Editing a minibinder against a Chloroflexota DNA-binding protein

The target is a DNA-binding protein from Chloroflexota.

Target sequence: MEVDGFVVDMLRGEQIIEIQTQNFSALKRKLNQLIQAHSVRLIYPIALERWIIKQDSRRRSPKRGHVTHVFNELVYLHHLMGHPNFSLQVLMIRDEEIRINDGKGSWRRGGWSIQDRRLLDVVESVLFETVDDLKKLLPDELPTTFTAAQLARCLKQKRPVAQRMVYCLRHMGAITQVGKLGRAYLYAR

Starting binder sequence: MSLHEQIKFYIYEELDVEELAEQIAESSQAEKQFRATSEYYKKNNPEAYEEFTRYYEKFQKERQ

Structure prediction before any mutation:
């Protein structure tokens, strides 16, 4: 499908559907232009669970996705949140990653290449239409003023996830930077 | 088929057939969308294909 000189993944009536598994930074120019005249829904799948399939084995990856992992990519597009024509839909999925031993893969995977991924199911779909929808991801137990480290602990997520989350929420106006606690920035919810 | 394509199939199934047919029939690229959606349903959900086609034709007539 083509809209305003851009190739889009789908049209659903007047709504443009874009499915992106990574690299939101590459979408900046396209989405900045499309939202001026069109409703755009960005679909982002996050693997809650992933099974690794090799020639003779199937094992569950120890990595588990979380909805807040969307902030790892949303740092590149945070300015779109709050625009009436933009919405973000996160799909928490289970998938299988099929690897082949062709010697062309990354050193970290011992030369195994990723051949394909198969969708097992969609566990949850979470729609973010407004900045407030994203703000609701802040845990209830989080103090009124907090650091990124405190947020990471409340979320039970790694600090880089929490850092990207506060970066996005601050630039969206959902939280404010109110000072410092030692060397750490302090935010108000 | 790729994860990207499988997610497209999930999105096709997200709306009910009548609602999707109405949205497509009222759109600026109705014929292209009808063709793409029909190909999906014909291959993957033949019962929905019959319903989708019937609703689409109904809504096209109502626009005229």
């Amino acid at each position: 499908m083509e809209v305003d000189g851009f190739v889009v993944d789908m049209l659903r009536g007047e709504q443009i559907i874009e499915i992106q598994t990574q690299n939101f930074s590459a979408l900046k120019r396209k989405l900045n232009q499309l939202i001026q005249a069109h409703s755009v829904r960005l679909i982002y799948p996050i693997a809650l669970e992933r099974w690794i399939i090799k020639q003779d084995s199937r094992r569950r990856s120890p990595k588990r996705g979380h909805v807040t992992h969307v902030f790892n990519e949303l740092v590149y597009l945070h300015h779109l949140m709050g625009h009436p024509n933009f919405s973000l839909q996160v799909l928490m999925i289970r998938d299988e990653e099929i690897r082949i031993n062709d010697g062309k893969g990354s050193w970290r995977r011992g030369g195994w290449s990723i051949q394909d991924r198969r969708l097992l199911d969609v566990v949850e779909s979470v729609l973010f239409e407004t900045v407030d929808d994203l703000k609701k991801l802040l845990p209830d137990e989080l103090p009124t003023t907090f650091t990124a480290a405190q947020l990471a602990r409340c979320l039970k997520q790694k600090r880089p996830v929490a850092q990207r989350m506060v970066y996005c929420l601050r630039h969206m106006g959902a939280i404010t930077q109110v000072g410092k606690l030692g060397r750490a920035y302090l935010y108000a919810r | 088929m790729s994860l990207h394509e499988q997610i497209k199939f999930y999105i096709y199934e997200e709306l009910d057939v009548e609602e999707l047919a109405e949205q497509i029939a009222e759109s600026s690229q109705a014929e292209k969308q009808f063709r793409a959606t029909s190909e999906y349903y014909k291959k993957n959900n033949p019962e929905a294909y019959e319903e989708f086609t019937r609703y689409y034709e109904k809504f096209q007539k109502e626009r005229q």

All structures and outcomes here are a model's predictions, presumably reasonable guesses but not measurements.

1. Q: The binder's Gln6 hydrogen-bonds to the backbone of target Arg117 and Leu119, while its Tyr10 rests on target Leu91 and Val122. What does Q6I+Y10V, in the first helix, do?
A: It ranks far lower than the start, which remains the baseline. The model cannot place this binder with confidence. Isoleucine's side chain cannot hydrogen-bond and valine has less reach than tyrosine, so either edit could be responsible.

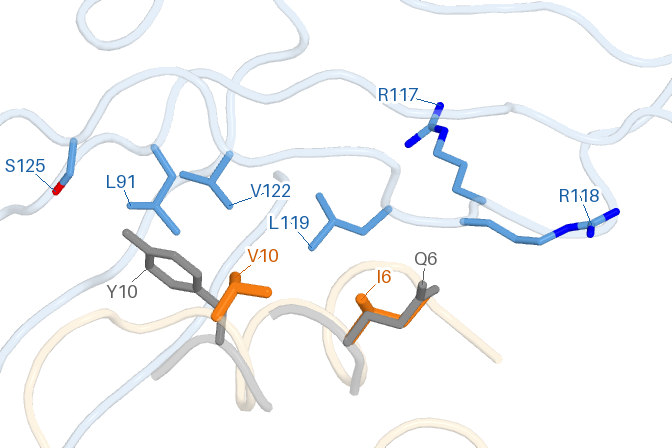
Q6I+Y10V near target Leu91, Arg117, Leu119 and Val122, with old side chains gray, new ones orange and target residues blue. Throughout, dashed lines are the polar contacts of just the one model drawn; the text follows the consensus of the predictions, so the two can differ.

2. Q: Glu26 in the binder's second helix grazes target Glu14, and Lys32 in its third lies against target Met1. How does E26R+K32R fare?
A: By the model, binding is far less likely. Arg26 finds no lasting partner, and Arg32 only brushes target Met1 and Val3. Looser packing or the charge reversal at position 26 may be the cost.

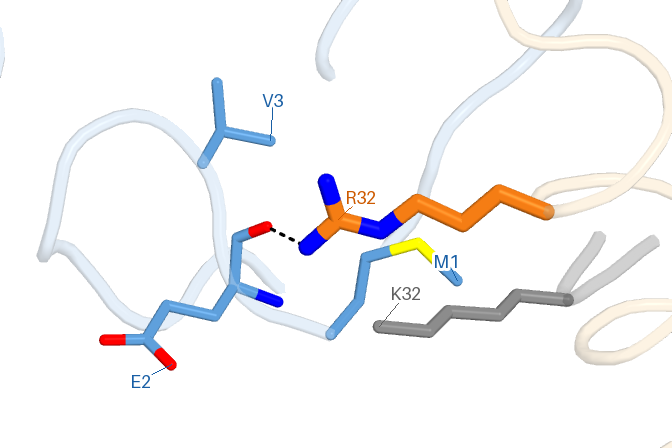
K32R beside target Met1, Glu2 and Val3.

3. Q: Binder Lys8 hydrogen-bonds to the target's Asp9 backbone and touches its Met10 and Ile19. Gln29, in a binder loop, bonds to the target's Glu2 backbone and touches its Leu11. What follows from K8R+Q29I?
A: This trial ranks lower. Arg8 keeps the packing, Ile29 hardly reaches target Leu11, and both hydrogen bonds disappear. Giving up bonds without gaining packing may explain the drop.

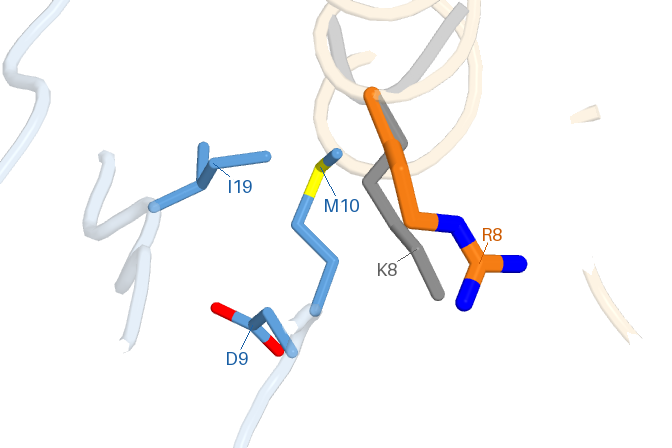
K8R beside target Asp9, Met10 and Ile19.

4. Q: Binder Ile11 sits against target Met10 and Ile43, binder Tyr12 also meets Met10, and the loop's Ser28 makes a backbone hydrogen bond with target Glu14. Where does I11F+Y12E+S28N rank?
A: Far lower, with no reliable placement on the target. Phenylalanine may crowd the site, and glutamate probably suits the nonpolar Met10 poorly, but the trial does not separate the edits.

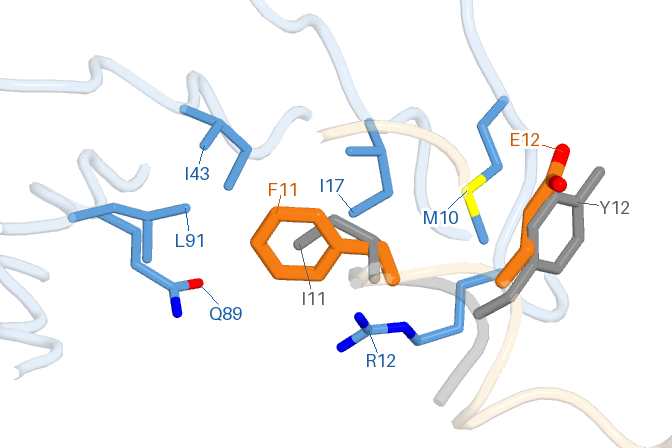
I11F+Y12E near target Met10, Ile17 and Ile43.

5. Q: Binder Gln6 bonds to the target's backbone, while binder Glu14 forms a salt bridge with target Arg12 and a hydrogen bond with target Gln89. What happens with Q6R+E14R?
A: The model finds it much less likely to bind. Arg6 gains a salt bridge to target Asp116, but loses the bond to target Leu119 and sits near the positive target Arg118. Arg14 has no stable contact. Added positive charge probably fits badly among the target's arginines.

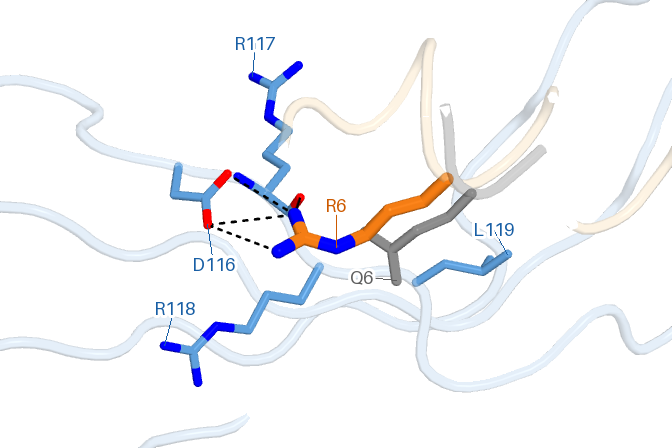
Q6R beside target Asp116, Arg117, Arg118 and Leu119.

6. Q: Binder Tyr12 covers target Met10, and binder Gln29 meets target Glu2 and Leu11. How does Y12R+Q29D compare with the baseline?
A: It falls far lower in rank, and its position on the target is uncertain. Plausibly, arginine covers methionine less well than an aromatic ring does, or target Glu2 repels the aspartate.

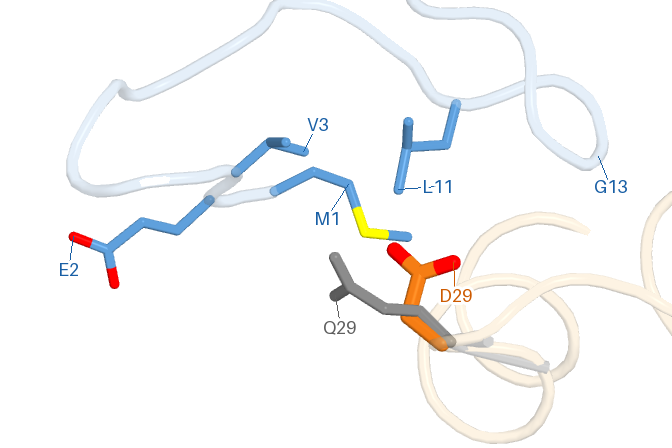
Q29D, overlaid on the earlier design's pose, near target Met1, Glu2 and Leu11.

7. Q: Binder Lys8 bonds to the backbone of target Asp9, and binder Glu14 pairs with target Arg12 and Gln89. What is the effect of K8S+E14L?
A: Binding becomes far less likely by the model, which settles on no trustworthy complex. Serine lacks lysine's reach and leucine cannot form a salt bridge, so both anchors may be lost.

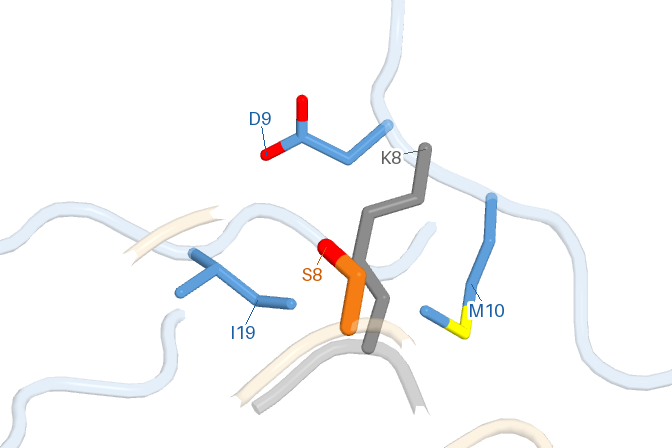
K8S beside target Asp9, Met10 and Ile19.

8. Q: The binder's Met1 and Ser2 skim target Asp116 and Arg117, and its Ser27 lies on target Gly13. How does M1Q+S2Y+S27K do?
A: It ranks far lower and cannot be positioned confidently. The light contacts of the old residues do not explain so large a fall.

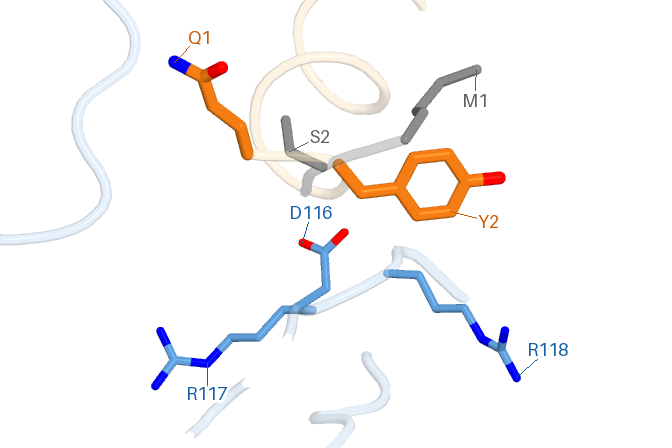
M1Q+S2Y near target Asp116, Arg117 and Arg118.

9. Q: Gln23 in the binder's second helix grazes target Arg12 and Gly13, while binder Gln29 bonds to target Glu2 and touches target Leu11. What does Q23N+Q29L do?
A: It ranks higher and becomes the baseline. Asn23 only brushes Gly13, while Leu29 settles against target Met1. Binder Lys32 takes over bonding to the Glu2 backbone, though the first helix loses some packing on target Asp9 and Met10. Nonpolar contact with Met1 may help, but neither edit is tested alone.

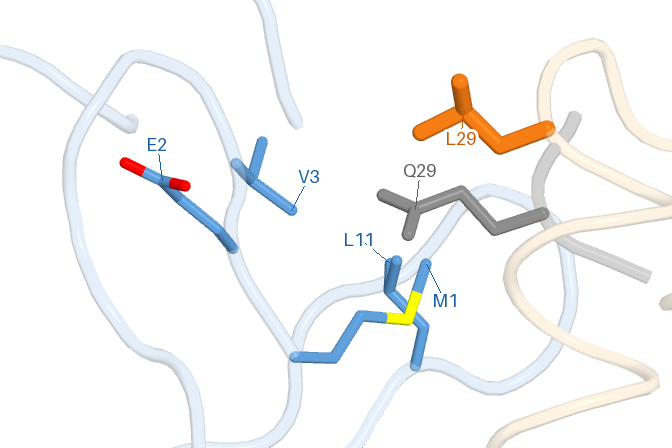
Q29L near target Met1, Glu2, Val3 and Leu11.

10. Q: The binder's Lys32 and Ala36 both touch target Met1, and Lys32 now bonds to target Glu2. Where does K32Q+A36K rank?
A: Lower than the baseline. Both new residues still touch Met1, but the Glu2 bond goes. Elsewhere, packing is gained on target Asp9, Met10 and Glu14 and lost on target Thr21. These mixed changes give no clear explanation.

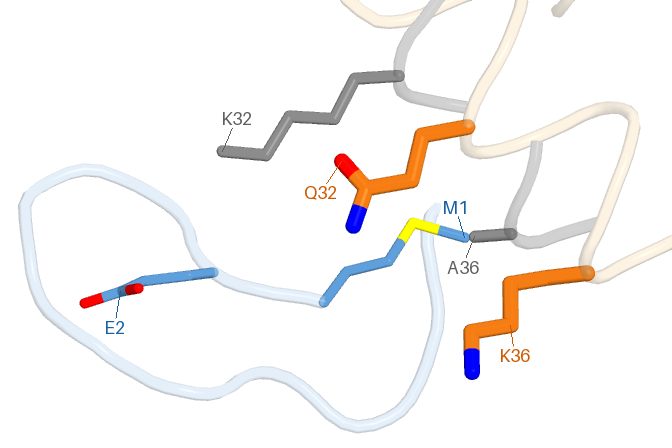
K32Q+A36K beside target Met1 and Glu2.

11. Q: Binder His4 hydrogen-bonds to the target's Asp9 and its Ile19 backbone. Binder Lys8 bonds to the Asp9 backbone, and both lean on Ile19. What follows from H4K+K8M?
A: The design is far less likely to bind, by the model. Lys4 forms a salt bridge with Asp9, and Met8 lies against target Met10 and Ile19, but neither bonds to the backbone. Binder Tyr10 also leaves target Leu91. The salt bridge apparently cannot replace precisely placed hydrogen bonds.

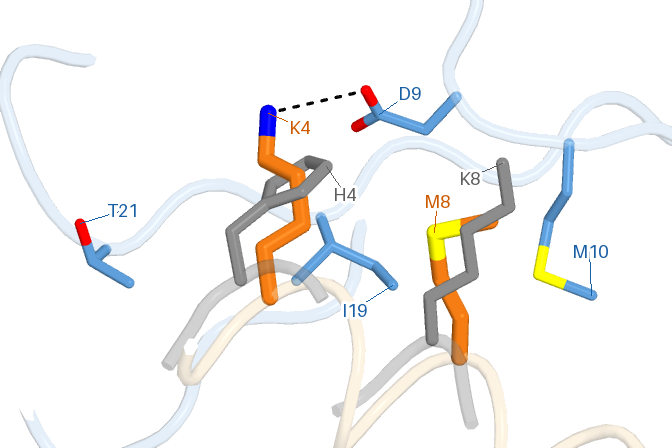
H4K+K8M near target Asp9, Met10, Ile19 and Thr21.

12. Q: Binder Ile11 contacts target Met10 and Ile43, Leu15 in a binder loop contacts target Met10 and Arg12, and binder Asn23 skims target Gly13. How does I11L+L15W+N23L fare?
A: By the model it is more likely to bind, and these edits join the baseline. Binder Leu11 meets target Met10 and Ile19, Trp15 spans target Met10, Arg12 and Ile17, and Leu23 reaches Arg12. Broader nonpolar coverage of these strands probably helps, even though binder Lys32 loses its bond to target Glu2. No single edit can take the credit.

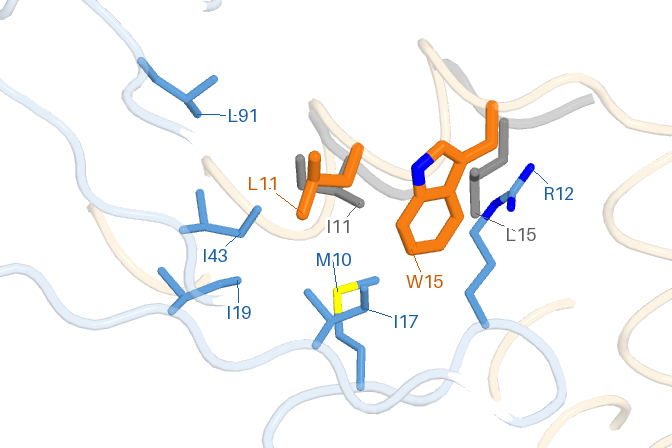
I11L+L15W among target Met10, Arg12, Ile17, Ile19 and Ile43.

13. Q: Binder Tyr10 rests on target Leu91 and Val122, and binder Ser27 on target Gly13 and Glu14. What happens with Y10F+S27Y?
A: The pair ranks far lower. Both new residues keep those contacts, but neighbouring binder Ser28 loses its hydrogen bonds to target Glu14. A bulky Tyr27 may disturb the loop, although removing Tyr10's hydroxyl could also matter.

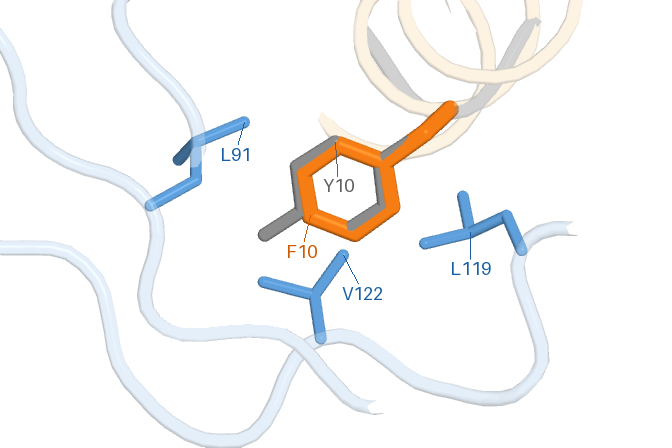
Y10F beside target Leu91, Leu119 and Val122.

14. Q: The binder's Leu20 and Leu23 lie against target Arg12, and its Tyr10 against target Leu91 and Val122. How does Y10R+L20N+L23V compare?
A: The model rates binding much less likely. Arg10 keeps Val122 but trades Leu91 for target Leu119. Asn20 hydrogen-bonds to Arg12, which Val23 still touches, and binder Leu11 loses target Ile19. The new bond probably does not repay the lost nonpolar packing.

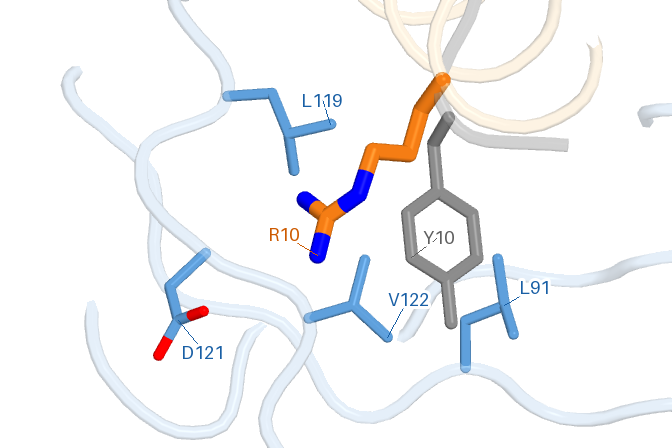
Y10R near target Leu91, Leu119, Asp121 and Val122.

15. Q: Binder Tyr12 covers target Met10, and binder Ser28 bonds to target Glu14. Gln33 in the third helix touches target Met1, Leu11 and Gly13, bonding to the glycine's backbone. What does Y12L+S28T+Q33F do?
A: It ranks far lower than the baseline. Leu12 and Thr28 preserve the old contacts, but Phe33 loses Gly13, and binder Lys32 leaves Met1. The missing Gly13 bond is a plausible cause, though the other edits may contribute.

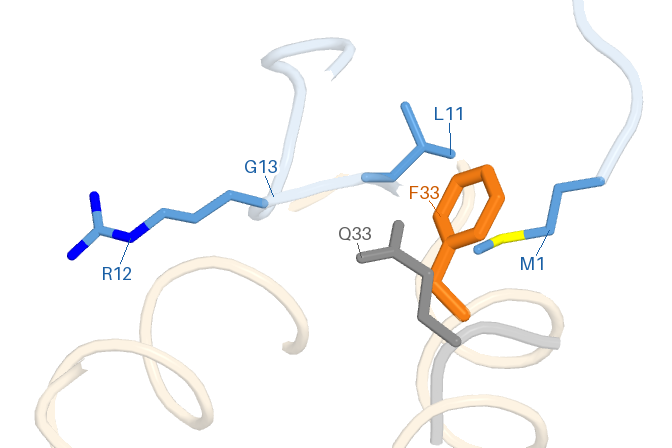
Q33F near target Met1, Leu11, Arg12 and Gly13.

The best design comes from trial 12. It carries I11L+L15W+Q23L+Q29L relative to the start, ranks far higher, and has a confidently predicted interface.

Final binder sequence: MSLHEQIKFYLYEEWDVEELAELIAESSLAEKQFRATSEYYKKNNPEAYEEFTRYYEKFQKERQ

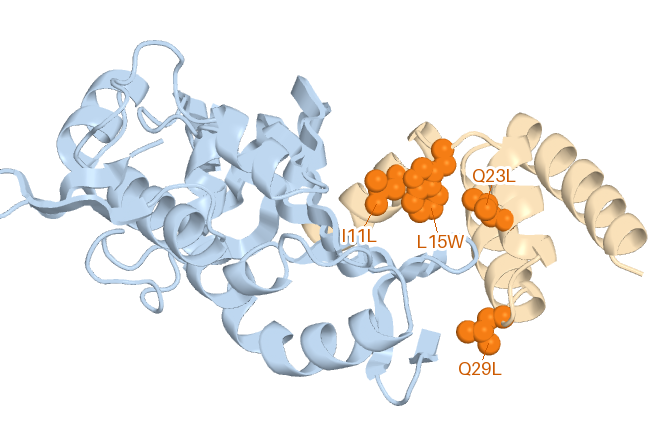
The final complex, with the target pale blue, the binder pale orange and side chains that differ from the start as orange spheres.

The predictions favor a first helix that combines nonpolar packing with hydrogen bonds to the target's backbone. Binder Leu3, Ile7, Tyr10, Leu11 and Tyr12 supply the packing, on a surface that includes target Met10, Ile19, Leu91 and Ile93, while binder His4, Gln6 and Lys8 supply the bonds. Around target Arg12, they favor a large aromatic at binder position 15, leucines at 20 and 23, and a nearby acid: binder Glu14 makes the salt bridge at the start, and Glu19 in the final design. Near target Met1, Leu11, Gly13 and Glu14, they favor small serines at binder positions 27 and 28, leucine at 29, lysine at 32 and a hydrogen-bonding glutamine at 33.

Because every trial combines edits, these preferences are inferences. They argue against giving up the backbone bonds from binder positions 4, 6, 8 and 33, putting charge at 10 or 12, adding positive charge at 6 and 14 beside the target's arginines, and crowding the loop at 27.